Biochemist: A phenylalanine on one of the target's helices stands out at this site, with several binder side chains around it. The target is diphthine--ammonia ligase from a Thermoplasmata archaeon, and the minibinder has 66 residues.

Target: MDVASLISGGKDSLFASYVAMQFGWDVKYFLSVIPDDIHSCLFHGLNLHLLDLISKLTGKPVIRIESKGNEVEDLIELLKRVDVEGVVNGAVASDYQRTRFNHACKCAGKKSFTPIWHKDPEKLLELQTMAGFRFLIVASAAEGLEKWLGKEIGRENVRAFIEDCKRLRVHPCGEGGEYETFVLECPLYKGKMILREKEFVREGDFSYVILKKVDVVESF

Starting binder: SMKFLIIRLLLGDDPSDEELEKFLQFVKEKLNGGSFSSDDNALLFEFMNMDSDEFLSMYREFKAKQ

Predicted structure:
């Protein structure tokens, strides 16, 4: 099956793409809707300037559209322009996201796939790191997670991160917007990203990291 | 194996690769009466679309026959 995958550069959307590839599907395109508001409930808006590096590392086109204020309508128009049978998304527990992605796919005449929907959140995070995912924590809205902001999560520390999430009553996969991620290394990449320069920003209870300089190291 | 990663995700548990290979063989034999050319990718897609209770019941049946 030929599919497109909705991505933000976060762990769940890229992992959902990876799962779809295990079905023997051709993930032909990555798709991104760039929100006009960093606090969008539908699309993650942080560090989207790095999507071209994902295209480089995966060898797959990234097709993006800037939202004009109606993100669902913008997604429908994007989906109508792509020649695929179905669309993959990385939703885990957000009914808000899943219902809107399903609706947009229906309006565009596409099948909708949510392959990691309602999977065990601790197991999902452990399996992502076991699969070779390494990701930065790039946003936090949860008190007590600030120590992880700007840190890489991988196999060596995912257990500690999960235990802190549990202690703080934060969903381990970050559902509800309590944290956001950006993937530096995963099996989809022919190489990895190396963060060289970052900027921390605090807006009340919301803290985030701008990835200012990122190098690509290609693997042969 | 990456197919084993998906099966572990569906189980919510972490059995060995050897156990999962036996489980895949059990399912292939059950579906086709022991005459097989089932594609592992197609079978994996069927698992992902299966009702969670049905999938877990099938795995428990496998474990009981070990």
């Amino acid at each position: 099956m030929d599919v497109a995958s909705l991505i933000s550069g976060g762990k769940d959307s890229l992992f959902a793409s990876y799962v779809a590839m295990q079905f023997g599907w051709d993930v032909k395109y990555f798709l991104s809707v760039i929100p006009d508001d960093i606090h969008s409930c539908l699309f993650h808006g942080l560090n989207l300037h790095l999507l071209d590096l994902i295209s480089k590392l995966t060898g797959k086109p990234v097709i993006r559209i800037e939202s004009k204020g109606n993100e669902v309508e913008d997604l429908i128009e994007l989906l109508k322009r792509v020649d695929v049978e179905g669309v993959v998304n990385g939703a885990v527990a957000s009914d808000y996201q899943r219902t809107r992605f399903n609706h947009a796919c229906k309006c565009a005449g596409k099948k909708s796939f949510t392959p990691i929907w309602h999977k065990d959140p601790e197991k999902l995070l452990e399996l992502q790191t076991m699969a070779g995912f390494r990701f930065l924590i790039v946003a936090s809205a949860a008190e007590g997670l600030e120590k992880w902001l700007g840190k890489e999560i991988g196999r060596e520390n995912v257990r500690a991160f999960i235990e802190d999430c549990k202690r703080l009553r934060v969903h381990p996969c970050g559902e509800g917007g309590e944290y956001e991620t950006f993937v530096l290394e995963c099996p989809l990449y022919k190489g990895k990203m190396i963060l060289r320069e970052k900027e921390f920003v605090r807006e009340g209870d919301f803290s985030y990291v701008i990835l200012k300089k990122v190098d690509v190291v290609e693997s042969f | 194996s990456m197919k084993f990663l998906i099966i572990r995700l569906l189980l919510g548990d972490d059995p060995s690769d050897e156990e999962l290979e036996k489980f895949l063989q059990f399912v292939k034999e059950k579906l086709n009466g022991g005459s097989f050319s089932s594609d592992d990718n197609a079978l994996l897609f069927e698992f992902m679309n299966m009702d969670s209770d049905e999938f877990l019941s099938m795995y428990r049946e496998f474990k009981a026959k070990q």

Structural biologist: That is the target's Phe23, and the binder meets the site with helices 1 and 3. Every structure and binding outcome here is computed, with no measured affinity behind it. Edited residues always belong to the binder, and the residues they touch to the target.

Biochemist: The first step is Leu5Lys, Arg8Lys and Met50Glu. Leu5 touches Phe15 and Leu127, Arg8 touches Leu127, and Met50 has no stable partner. Does the binder hold on any differently?

Structural biologist: Yes, it is predicted to hold on far better, and becomes the current lead. Lys5 lies against Leu127 and Met130, Lys8 leaves the interface, and Glu50 meets Phe113. The pose shifts, bringing binder Lys3 and Ile7 onto Phe23 and binder Met2 onto Leu127. That extra burial may explain the gain, though no edit is isolated.

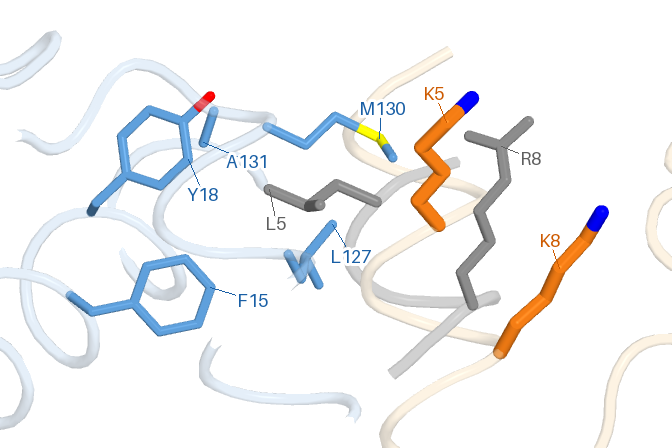
Leu5Lys and Arg8Lys near target Leu127 and Met130, with old side chains gray, new ones orange and target residues blue. Each close-up shows one of several predicted models, with close polar atoms joined by dashes; the text follows the consensus of the predictions, so the two can differ.

Biochemist: Next come Lys3Gly, Phe45Leu and Glu50Asp. Lys3 touches Phe23, Glu50 touches Phe113, and Phe45 sits among Val19, Ala20, Phe23, Trp25 and Pro115. Do they improve binding?

Structural biologist: No, predicted binding is worse. Leu45 misses Val19 and Pro115, Gly3 only grazes Gln22, Asp50 loses Phe113, and binder Asn49 loses Pro115. Each replacement is smaller, so the site is probably underfilled.

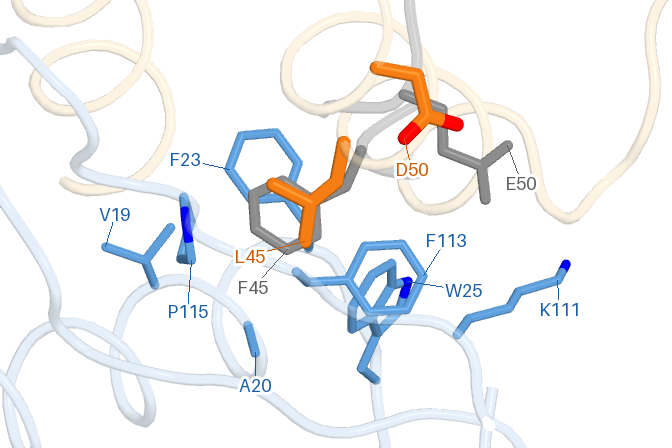
Phe45Leu and Glu50Asp with target Phe23, Trp25 and Phe113.

Biochemist: Take Ile6Pro, Leu9Gln and Glu46Lys. Ile6 touches Val19, Gln22 and Phe23, and Leu9 touches Lys119, Lys123, Leu124 and Leu127. Glu46, near Glu85, contacts Met1, Trp25 and Phe113 and forms a salt bridge with Lys111. How is the favourability of binding affected?

Structural biologist: It falls steeply in the prediction, and no reliable pose emerges. Proline could disrupt helix 1, glutamine puts a polar group among leucines, and lysine may repel Lys111.

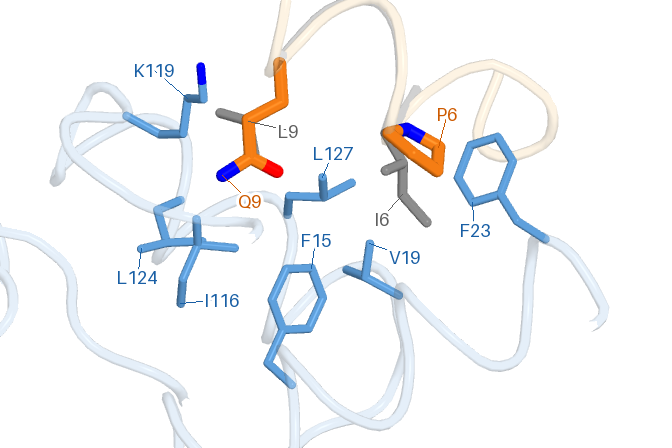
Leu9Gln and Ile6Pro overlaid on the lead's pose, near target Val19, Phe23 and Leu127.

Biochemist: Ile7Lys, Asn41Ile and Phe45Ile all replace residues touching Phe23. Do they favour binding or disfavour it?

Structural biologist: They strongly disfavour predicted binding, leaving the binder's placement uncertain. Isoleucine probably fills the hollow at position 45 less well than a ring, but the other edits may matter too.

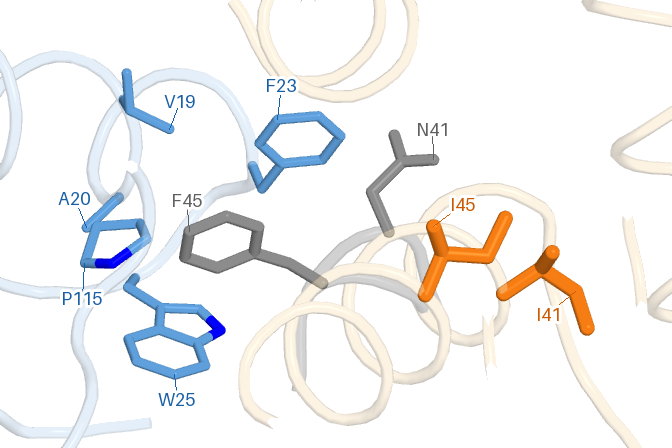
Phe45Ile and Asn41Ile overlaid on the lead's pose, beside target Phe23 and Trp25.

Biochemist: Now Lys8Arg, Leu10Met and Ala42Glu. Lys8 has no lasting contact, Leu10 touches Lys119 with a backbone hydrogen bond, and Ala42's backbone bonds to Phe23 and Trp25. Is this a downgrade?

Structural biologist: No, a large predicted upgrade, and the new lead. Those bonds persist, and Arg8 stays off the target. Met10 also reaches Pro115, Glu42 lies along Gly24 and Trp25 and hydrogen-bonds to Met1's backbone, and binder Met2 gains Gln22. The longer side chains plausibly cover more of the site's rim.

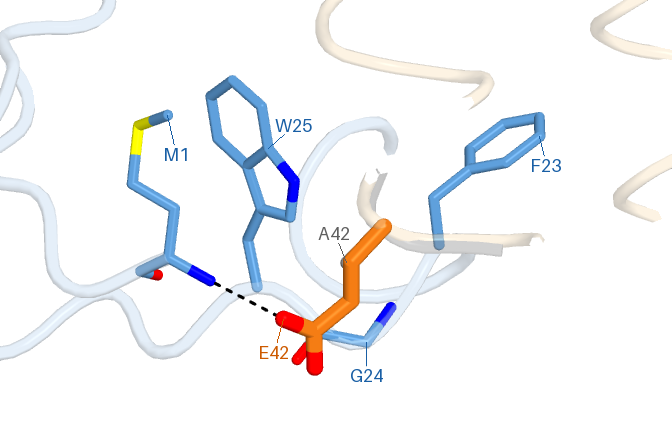
Ala42Glu beside target Met1, Phe23, Gly24 and Trp25.

Biochemist: What about Glu42Lys, Phe45Trp and Asn49Asp? Glu42 has those contacts, Phe45 occupies its hollow, and Asn49 touches Phe113 and Pro115. Does the hold change?

Structural biologist: Yes, the modelled binder loses hold badly, with no trustworthy pose. Tryptophan may be too bulky, and aspartate puts charge against nonpolar rings.

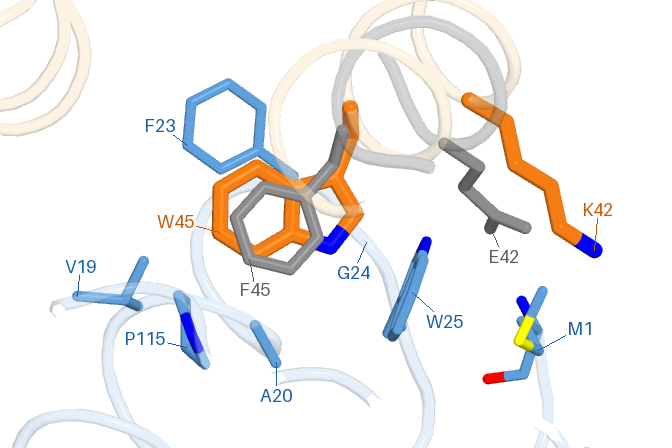
Phe45Trp and Glu42Lys overlaid on the lead's pose, near target Phe23 and Trp25.

Biochemist: Then Ile6Leu, Leu9Tyr and Asn49Phe, where the old residues touch the Val19 patch, the Leu124 patch and Phe113, respectively. Does binding improve?

Structural biologist: No, it is predicted to be much worse, without a dependable pose. The added rings may crowd the interface, and even leucine differs in shape from isoleucine.

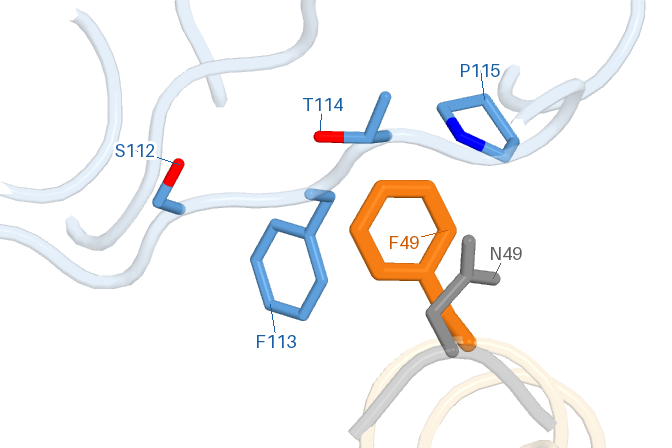
Asn49Phe overlaid on the lead's pose, beside target Phe113 and Pro115.

Biochemist: Consider Lys3Leu, Phe26Ile and Phe62Trp. Lys3 touches Gln22 and Phe23, while the phenylalanines, in helices 2 and 4, make no consistent target contact. What happens to favourability?

Structural biologist: It goes up in the prediction, so this becomes the current lead. Leu3 keeps both partners, and Ile26 and Trp62 stay off the target. Binder Met2 loses Gln22, and Glu42 loses its bond to Met1, so the contacts don't explain the gain. Leucine may suit Phe23, or the other edits may steady the fold.

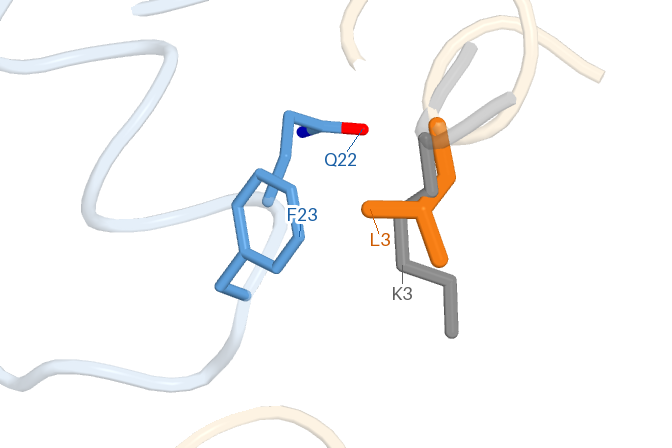
Lys3Leu beside target Gln22 and Phe23.

Biochemist: Next are Ile7Thr, Glu46Phe and Glu50His. Ile7 touches Phe23, Glu46 touches Met1 and pairs with Lys111, and Glu50 touches Phe113. Is binding favoured or disfavoured?

Structural biologist: Heavily disfavoured, by prediction, and the pose is unresolved. Threonine offers Phe23 less nonpolar surface, and phenylalanine cannot form the salt bridge, but neither cost is isolated.

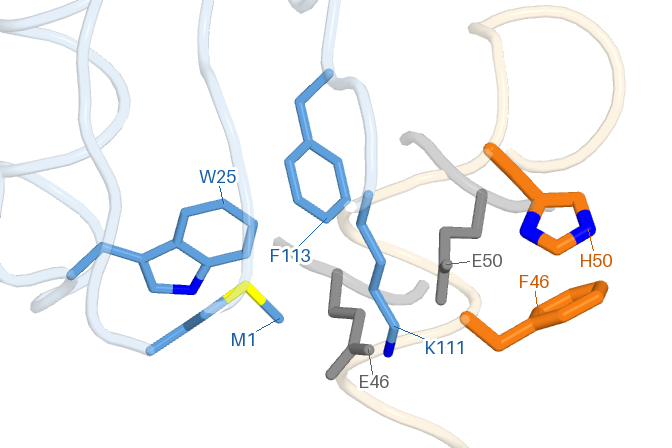
Glu46Phe and Glu50His overlaid on the lead's pose, near target Lys111 and Phe113.

Biochemist: With Leu3Glu, Glu42Leu and Glu50Lys, we replace contacts to Gln22 and Phe23, to the stretch from Phe23 to Trp25, and to Phe113. Should that count as a downgrade?

Structural biologist: Yes, a large predicted downgrade. Glu3 only brushes its partners, Leu42 loses the backbone bond to Phe23, and Lys50 leaves Phe113. Binder Glu46 gains Trp25 and Phe113, but the looser grip around Phe23 probably outweighs that.

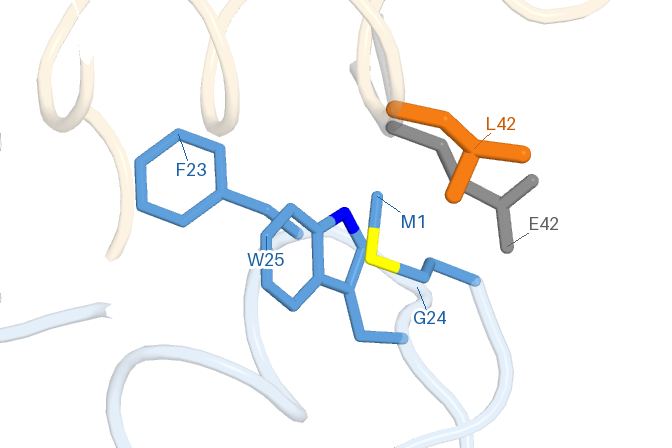
Glu42Leu beside target Phe23, Gly24 and Trp25.

Biochemist: Try Met2Gln, Leu3Lys and Leu9Phe. Met2 touches Tyr18, Leu127 and Ala131, Leu3 touches Gln22 and Phe23, and Leu9 sits by Leu124 and Leu127. Does the binder hold differently?

Structural biologist: Yes, its predicted hold is far weaker. Gln2 keeps only Tyr18, and Lys3 only Phe23. Phe9 retains its neighbours, but binder Lys5 loses Leu127 and Met130. Helix 1 seems to lose nonpolar contact around Leu127.

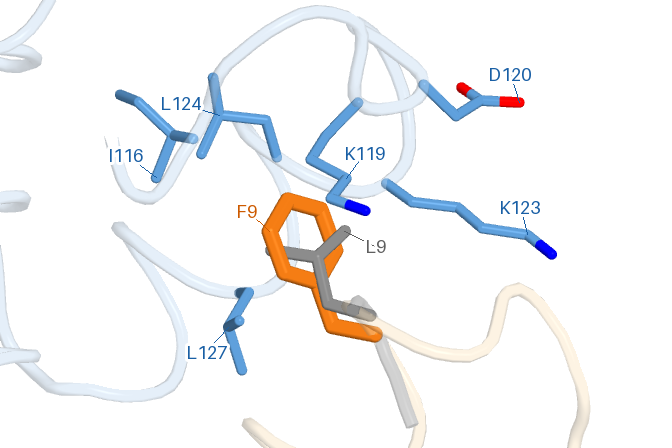
Leu9Phe among target Lys119, Lys123, Leu124 and Leu127.

Biochemist: Met2Ser, Leu3Phe and Glu42Lys alter the same Met2 and Leu3 contacts, plus the residue lying along Gly24 and Trp25. Do they improve binding?

Structural biologist: No, computed binding worsens. Ser2 hydrogen-bonds to Tyr18 but gives up Leu127 and Ala131, and Phe3 loses Gln22. Lys42 preserves the glutamate's contacts, which points tentatively to helix 1.

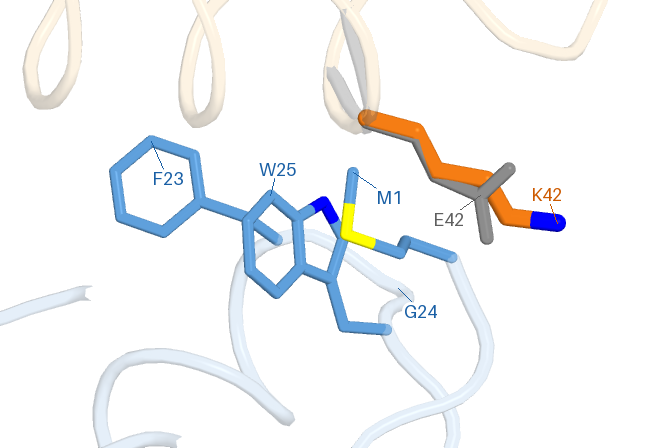
Glu42Lys beside target Phe23, Gly24 and Trp25.

Biochemist: Now Ile7Leu, Glu46Tyr and Glu50Arg. Ile7 touches Phe23, Glu50 touches Phe113, and Glu46 sits by Met1, between Lys111 and Glu85. How does favourability respond?

Structural biologist: It is essentially unaffected in the model, so the lead stays. Leu7 and Arg50 keep their partners, while Tyr46 rests against Met1, Trp25, Lys111 and Phe113. Broader contact and relief from Glu85's like charge may offset the lost salt bridge.

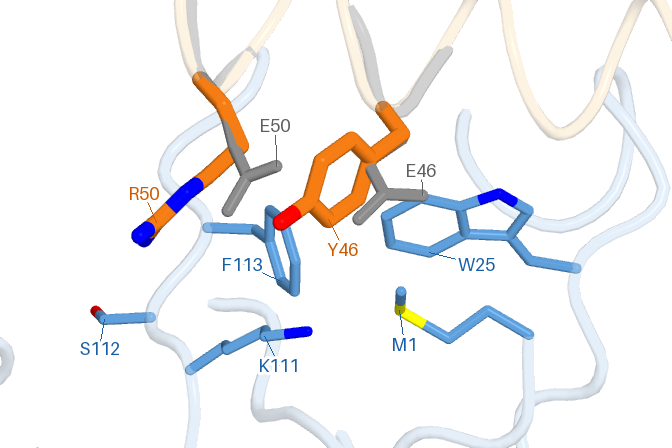
Glu46Tyr and Glu50Arg near target Trp25, Lys111 and Phe113.

Biochemist: Leu9Ile, Phe45Tyr and Glu50Asp concern the contacts at Leu124 and Leu127, the hollow beside Trp25, and Phe113. Do they favour binding?

Structural biologist: They sharply disfavour it in the prediction. Ile9 and Tyr45 keep their neighbours, but Asp50 hardly reaches Phe113, and binder Met10 and Asn49 both lose Pro115. Burying tyrosine's hydroxyl may be costly and could nudge the binder away.

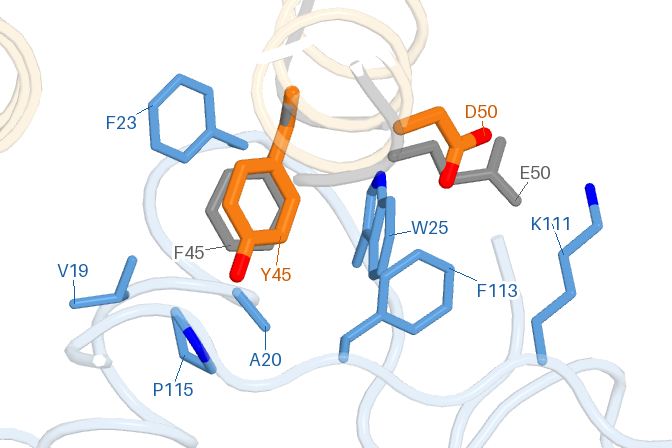
Phe45Tyr and Glu50Asp with target Trp25, Phe113 and Pro115.

Biochemist: Take Leu3Phe, Lys5Gly and Met48Pro. Leu3 touches Gln22 and Phe23, Lys5 touches Leu127 and Met130, and Met48 touches Phe23. Is this a downgrade?

Structural biologist: Yes, a severe one as predicted. Phe3 keeps only Phe23, Gly5 scarcely meets Leu127, and Pro48 loses contact. Binder Met10 moves from Pro115 and Lys119 to Phe23. Glycine and proline probably also destabilise their helices.

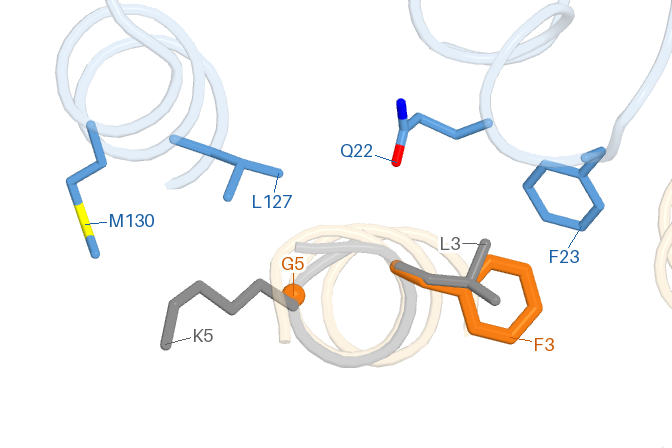
Leu3Phe and Lys5Gly near target Phe23, Leu127 and Met130.

Biochemist: What of Leu3Arg, Met10Tyr and Glu29Gln? Leu3 touches Gln22 and Phe23, Met10 touches Pro115 and Lys119, and Glu29 in helix 2 has no regular partner. Is the hold any different?

Structural biologist: Not really; it is predicted to be about the same, and the lead stays. Arg3 and Tyr10 keep those neighbours and hydrogen-bond to the backbones of Gln22 and Pro115, respectively, while Gln29 remains away. The backbone bond to Lys119 goes, binder Leu9 loses Leu127, and binder Asn49 loses Phe113 and Pro115. Gains and losses may cancel.

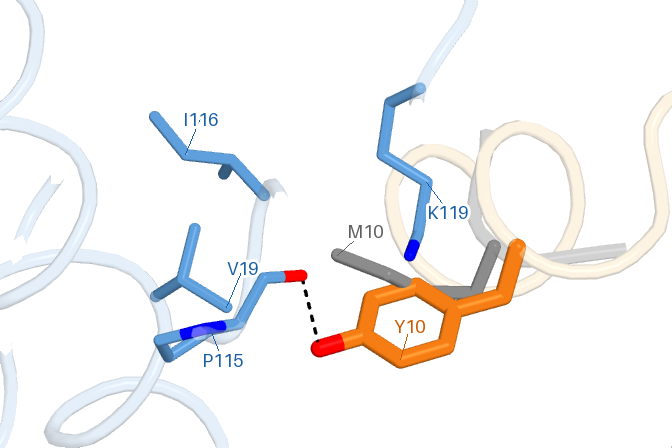
Met10Tyr beside target Pro115 and Lys119.

Biochemist: Then Asn41Tyr, Glu42Met and Phe45Tyr. Asn41 touches Phe23, Glu42 runs along Gly24 and Trp25, and Phe45 fills the hollow. Do they improve binding?

Structural biologist: No, predicted binding is far worse. The replacements keep their contacts, but binder Asn49 loses Pro115, and binder Glu50 trades Phe113 for a salt bridge with Lys111. Both Tyr45 variants lose contact with Pro115 nearby, which casts suspicion on the hydroxyl without proving it responsible.

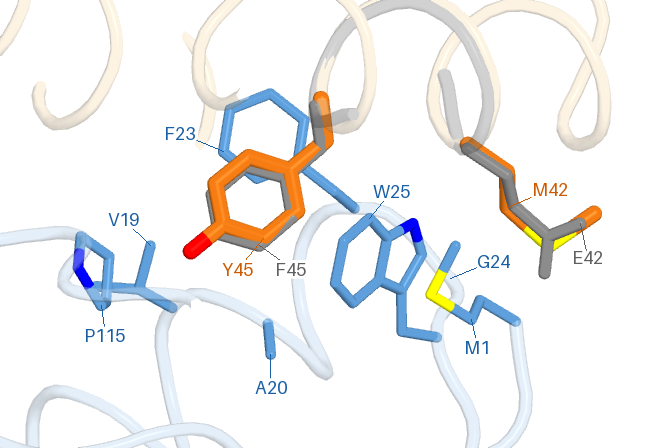
Phe45Tyr and Glu42Met near target Phe23, Trp25 and Pro115.

Biochemist: Which design is best overall?

Structural biologist: The lead from step eight, predicted to bind far better than the start, with a confidently modelled interface. It carries Lys3Leu, Leu5Lys, Leu10Met, Phe26Ile, Ala42Glu, Met50Glu and Phe62Trp.

Final binder: SMLFKIIRLMLGDDPSDEELEKFLQIVKEKLNGGSFSSDDNELLFEFMNEDSDEFLSMYREWKAKQ

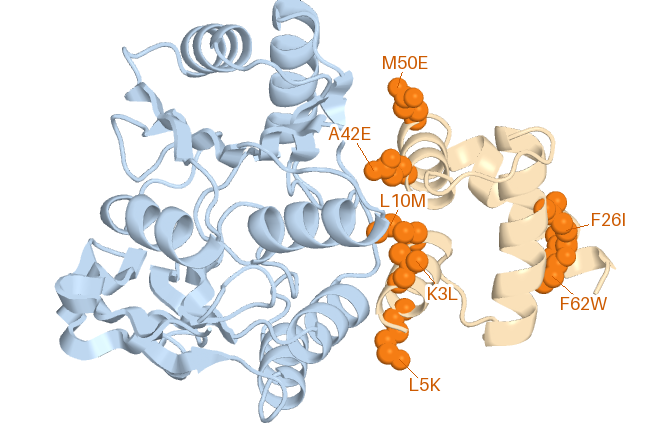
The final complex, with the target pale blue, the binder pale orange and side chains that differ from the start as orange spheres.

Biochemist: So what does this target want from a binder?

Structural biologist: The predictions favour enclosing target Phe23 with binder Leu3, Ile6, Ile7, Asn41, Leu44, Phe45 and Met48, a mostly nonpolar collar. Phenylalanine looks best at 45, since every variant replacing it fares worse, though always alongside other edits. Binder Met2, Lys5 and Leu9 supply aliphatic surface for target Leu127, and binder Met10 and Asn49 cover target Pro115. Binder position 42 contributes backbone hydrogen bonds to target Phe23 and Trp25, with glutamate in the best design.

The rim looks more flexible: variants with arginine at binder position 3 or 50, or tyrosine at 10 or 46, roughly match the lead. The predictions argue against proline or glycine in the contacting helices, small or polar replacements at 2, 6, 7 and 9, and aromatic rings at 9.